# A minibinder on the helical face of an Acinetobacter protein

The surface covered by this binder was a mostly helical patch on a DUF7660 domain-containing protein from Acinetobacter. It combined aromatic and methionine side chains with acidic and polar ones, some on neighboring loops. All structures and binding outcomes described here were computed, and none was measured in an assay.

Target sequence: MNKLNETVEKINTKEDFLEFTQILIEDFSLNKWENNNLADYLEGINSWVDDMDGYFENMKDFDALEKIKKNQLDWKILAKILLAATMYE

Starting sequence of the 67-residue minibinder: QQTIAESLLGVLRQIRKSKDFRLAQRQAVFAARLYGYDAEELKNAETLDELEKAMEKLWREVAAAEQ

At the start, the binder's second helix made most of the contacts, with its first helix reaching toward the target's N58 and K60. A script chose the replacements, making each variant from the best design so far, the running best.

## Along the second helix

The L34Y variant was predicted to associate with the target more readily than the starting design. The binder's L34 had rested against the target's N5, L83 and M87, and tyrosine kept N5 and L83. Elsewhere, binder V11 met target M59, binder A31 met target Y55, and binder Q27 moved its hydrogen bond from target Y88 to the backbone of target D51. The larger ring may have helped by reseating the binder. L34Y was carried forward.

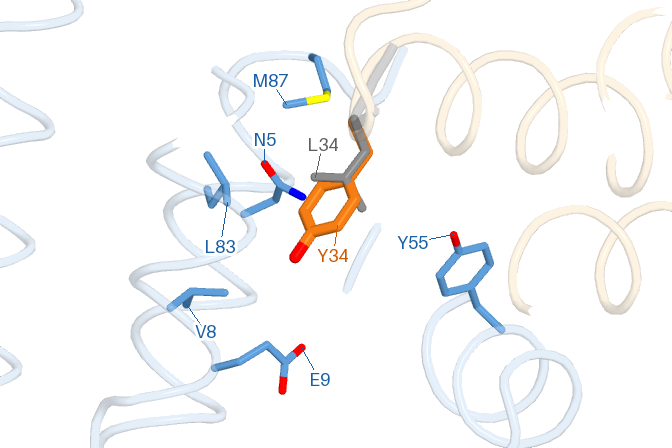
L34Y near target N5, L83 and M87, with the old side chain in gray, the new one in orange and target residues in blue. Only one of the repeated predictions is pictured each time, with dashes for its possible hydrogen bonds; the discussion ignores those that don't recur across predictions.

The Q27F variant, built from the new running best, was modelled as the stronger binder. Phenylalanine gave up the glutamine's hydrogen bond, kept its contact with target Y55 and lay against target D51 and G54. Glycine leaves an open spot on a helix surface, and covering it with a flat ring plausibly outweighed the lost bond. Q27F was kept.

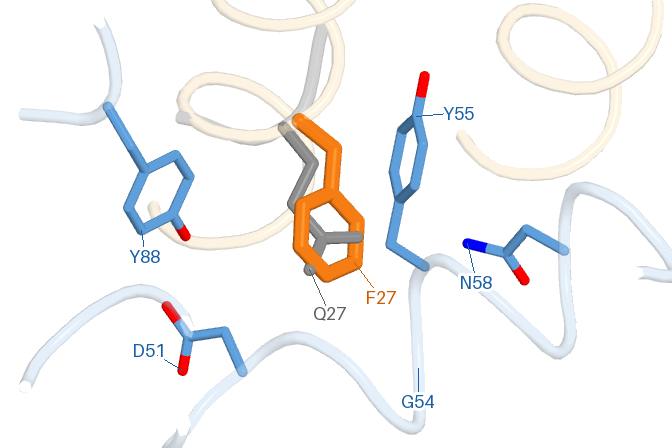
Q27F beside target D51, G54 and Y55.

## Around the target's acidic residues

With R33H in place, predicted binding was weaker than for the running best. On the binder's second helix, R33 had formed salt bridges with target E34 and E89 and a hydrogen bond to the backbone of target M87. Histidine still touched E34 and M87 but made none of those polar links, probably because it is shorter and mostly uncharged. Arginine stayed.

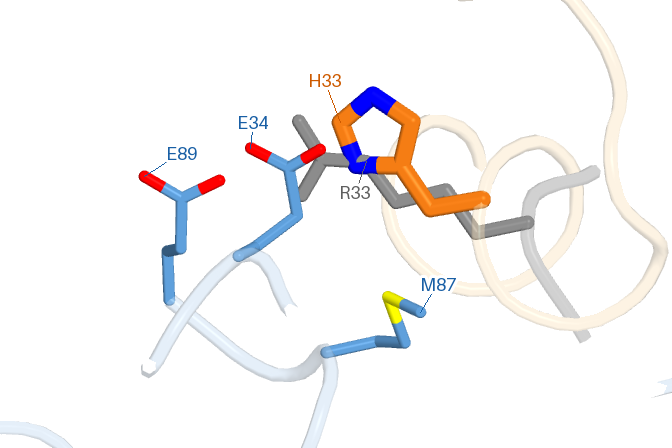
R33H with target E34, M87 and E89.

As a result of R26F and Y34G together, computed affinity fell sharply. The binder's R26, also on the second helix, had paired with target D51 and leaned on target Y88, while binder Y34 had covered target N5, L83 and, by this stage, M87 again. The variant could not be placed reliably on the target, so its contacts were unknown. Losing the charge, losing the ring or loosening the helix with glycine could each have contributed. Both replacements were dropped.

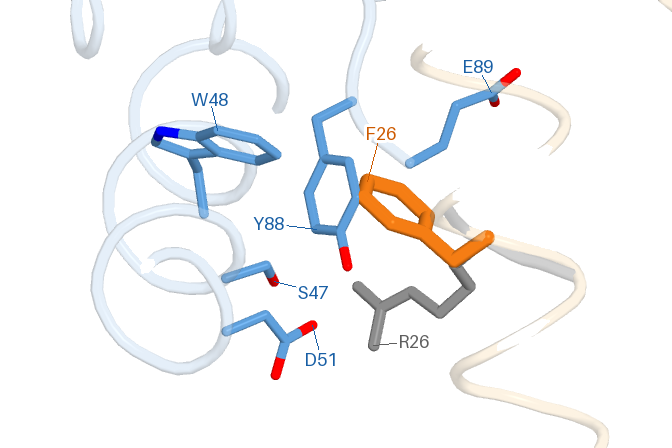
R26F near target D51, Y88 and E89, with the variant laid onto the earlier design's pose.

On its own, R26M was predicted to make the design bind far worse. Methionine touched target M87, Y88 and E89 but could not replace the salt bridge to D51. Its neighbors shifted too: binder F30 left target Y88, and binder R33 lost its packing against target E34 and its hydrogen bond to target M87. New contacts, including a salt bridge from binder R22 to target E89, did not compensate. This suggested that R26 helped align the whole helix, and it was retained.

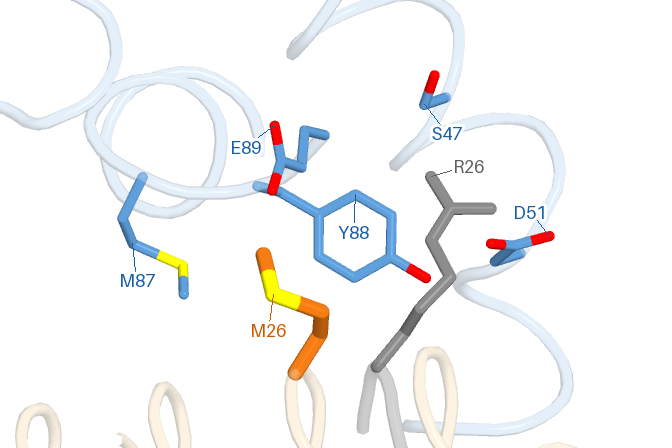
R26M among target D51, M87, Y88 and E89.

The K43N variant's predicted affinity stayed about level with the running best. The lysine, on the binder's third helix, had only grazed target E89, and asparagine made no lasting contact. There was apparently little to lose, and the running best was unchanged.

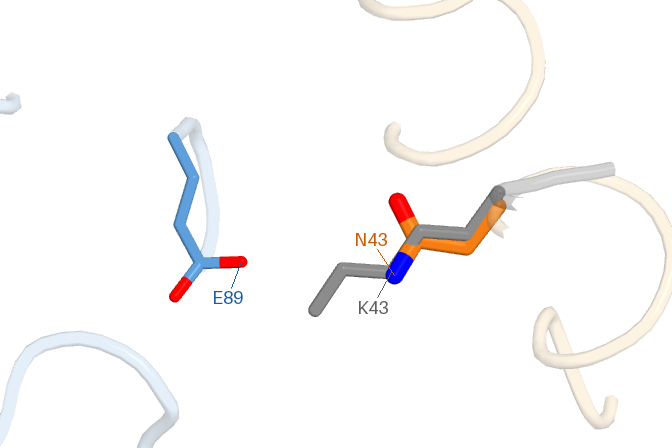
K43N and target E89.

## The aromatic patch and its flanks

The F30E variant was expected to associate far less readily than the running best. From the middle of the binder's second helix, F30 had nestled among target W48, Y55, A84, M87 and Y88. With glutamate, no dependable bound arrangement emerged. A likely reason was the cost of putting a charge into a hydrophobic pocket, on an already acidic face, while removing the ring that filled it. F30 stayed.

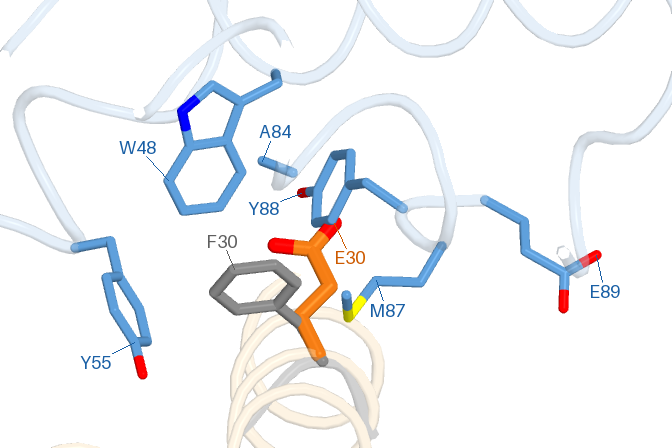
F30E, superimposed on the earlier design's pose, with target W48, Y55, A84, M87 and Y88.

The G10L variant came out as a stronger predicted binder than the running best. Glycine, on the binder's first helix, had made no consistent contact, whereas leucine reached target M59 and K60. Both have long nonpolar stretches that suit a leucine, and replacing glycine may also have steadied the helix. G10L was carried forward.

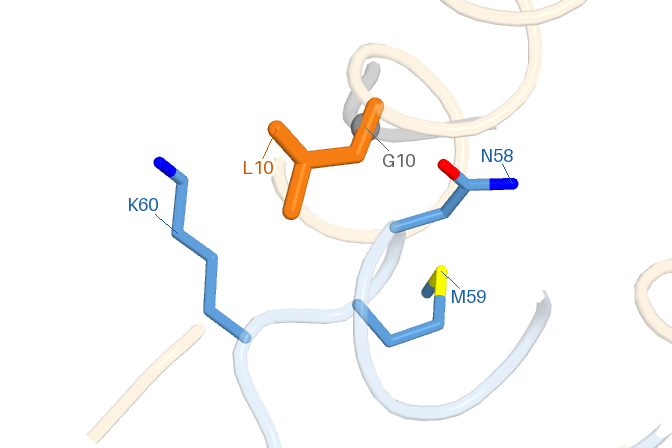
G10L next to target N58, M59 and K60.

With R26L in place, modelled binding was far weaker than for the running best. The binder's arginine had bridged to target D51, rested on target Y88 and hydrogen-bonded to the backbone of target E89. The leucine variant had no trustworthy placement. As with methionine, a nonpolar side chain seemed unable to stand in for a long, positively charged one, and R26 remained.

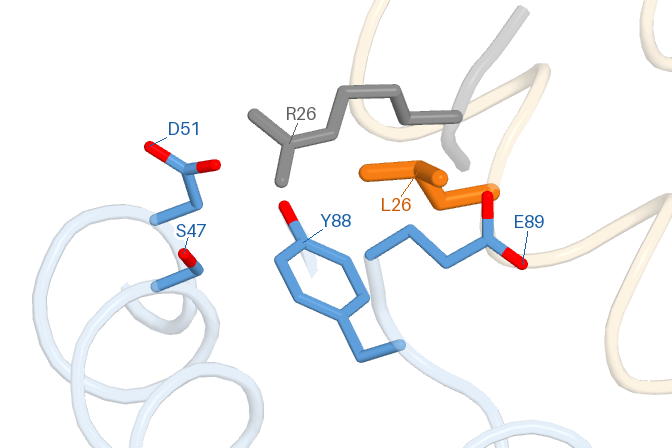
R26L, overlaid on the earlier design's pose, with target D51, Y88 and E89.

After the A31W replacement, computed affinity held about steady. The alanine, on the binder's second helix, had sat against target Y55, while the much larger tryptophan only brushed Y55 and M59. The added bulk apparently found no pocket to fill, and it was not adopted.

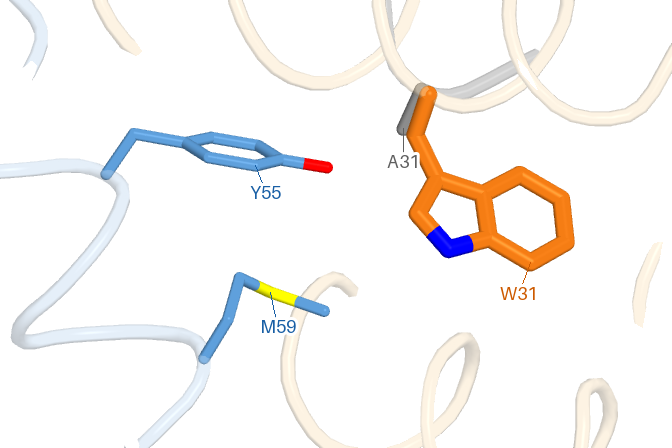
A31W beside target Y55 and M59.

## The rim from Y55 to K60 of the target

Together, Q2Y and Y35F made no clear difference to predicted binding. In the loop at the binder's N-terminus, Q2 had skimmed target M59, and tyrosine lay against target K60 instead. On the second helix, binder Y35 had faintly touched target N5 and M59, and phenylalanine was just as loosely placed by target N2 and N5. Both positions looked peripheral, although opposing effects could have cancelled. Neither replacement was kept.

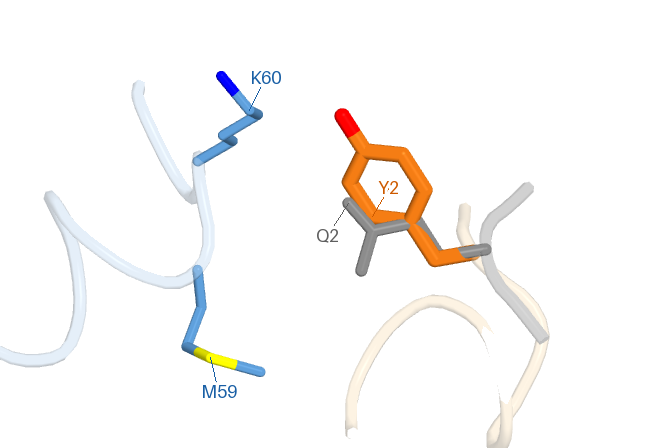
Q2Y with target M59 and K60.

The variant carrying Q2L and K17R rose above the running best in predicted affinity. Leucine, like the glutamine before it, hardly reached target M59. On the binder's first helix, K17 had lacked a stable partner, but arginine hydrogen-bonded to target N58, as did the backbone of binder L10. Meanwhile, binder A31 eased off target Y55, and binder Y34 lost a backbone hydrogen bond to target N5. The bonds to N58 offered a plausible explanation, but neither replacement was tested alone. Both were carried forward.

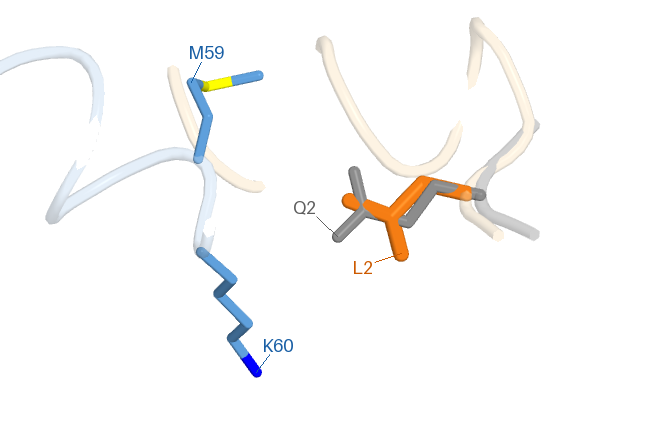
Q2L with target M59 and K60.

The A31S variant was predicted to associate about as readily as the running best. The binder's alanine now made only glancing contact with target Y55, and serine formed a hydrogen bond to it. Such a bond may merely repay the cost of taking a hydroxyl out of water. Alanine stayed.

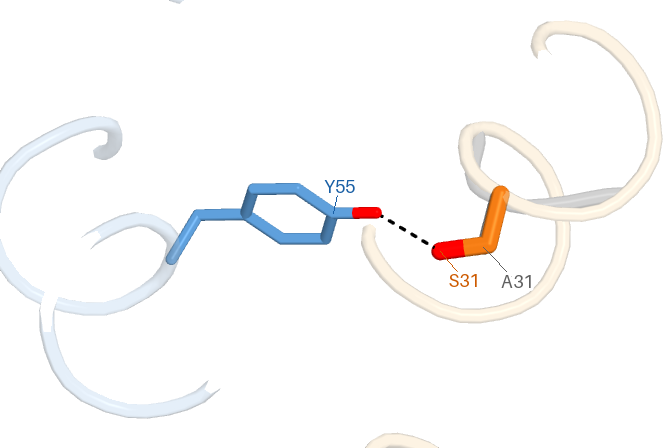
A31S and target Y55.

## Along the first helix

Built from the running best, the L9R variant was the weaker binder in the predictions. Neither side chain held a contact with the target, so direct interactions did not explain the result. Elsewhere, binder R17 lost its hydrogen bond to target N58, while binder Y34 regained its backbone bond to target N5. Arginine may have disturbed the binder's own packing, and L9 was retained.

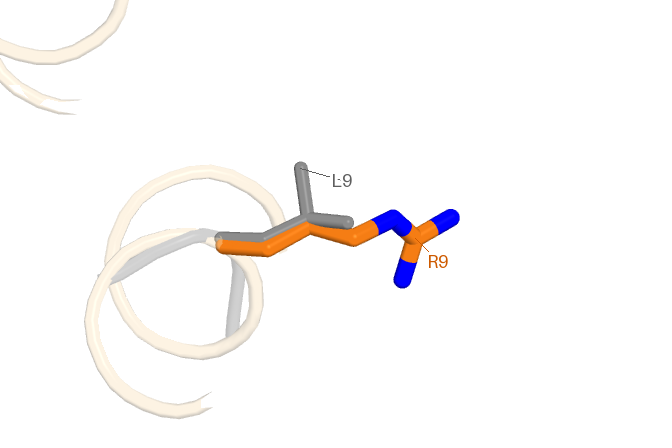
L9R, with no target residue close enough to be drawn.

With S7A and V11S in place, computed binding was weaker than for the running best. Binder position 7 stayed at the fringe of target M59 as either serine or alanine. Binder V11 had pressed against that methionine, but serine scarcely reached it, and the backbone of binder L10 lost its bond to target N58. The contacts pointed toward position 11, though this pair could not separate the effects. Neither was kept.

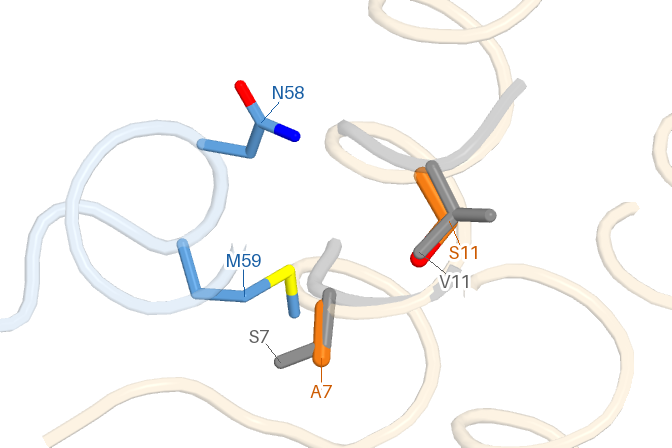
V11S and S7A near target N58 and M59.

As a result of V11S alone, predicted affinity decreased. Again the contact with target M59 faded, and the bond from binder L10 to target N58 disappeared. V11S was therefore enough to cause a loss without S7A, probably because a small polar side chain is a poor partner for methionine. Valine stayed.

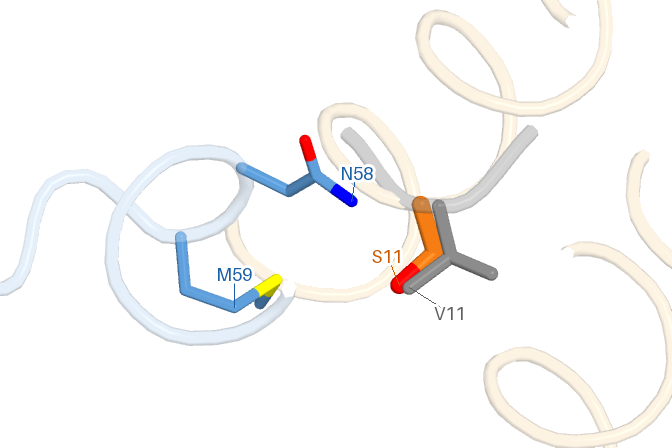
V11S near target N58 and M59.

## The whole interface

The overall best design carried Q2L, G10L, K17R, Q27F and Y34 in place of L34. It was predicted to bind far better than the starting design, and its interface was modelled with confidence.

Final sequence: QLTIAESLLLVLRQIRRSKDFRLAQRFAVFAARYYGYDAEELKNAETLDELEKAMEKLWREVAAAEQ

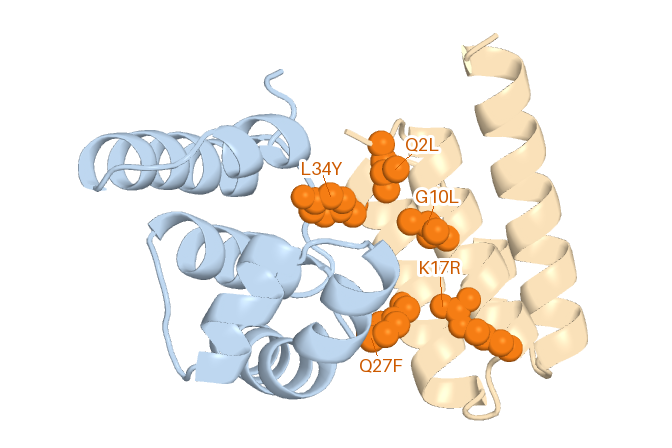
The final complex, with the target in pale blue, the binder in pale orange and the side chains that differ from the start as orange spheres.

The predictions favored a second helix that combined aromatic rings with long, positive side chains. Binder F30 filled the pocket lined by target W48, Y55, A84, M87 and Y88, while binder F27 covered target G54 and binder Y34 lay by target N5 and L83. Binder R26 paired with target D51, and binder R33 with target E34 and E89.

On the first helix, they favored nonpolar side chains at positions 10 and 11 against target M59, and leucine over arginine at position 9. Binder R17 added a hydrogen bond to target N58, though its predicted benefit was seen only alongside Q2L. Positions 31 and 43 tolerated the replacements tried, even though binder K43 bridged to target E89 in the final model.

Above all, the predictions argued against a negative charge at binder position 30 and a nonpolar side chain at position 26. Histidine at position 33 and serine at position 11 carried smaller but clear costs.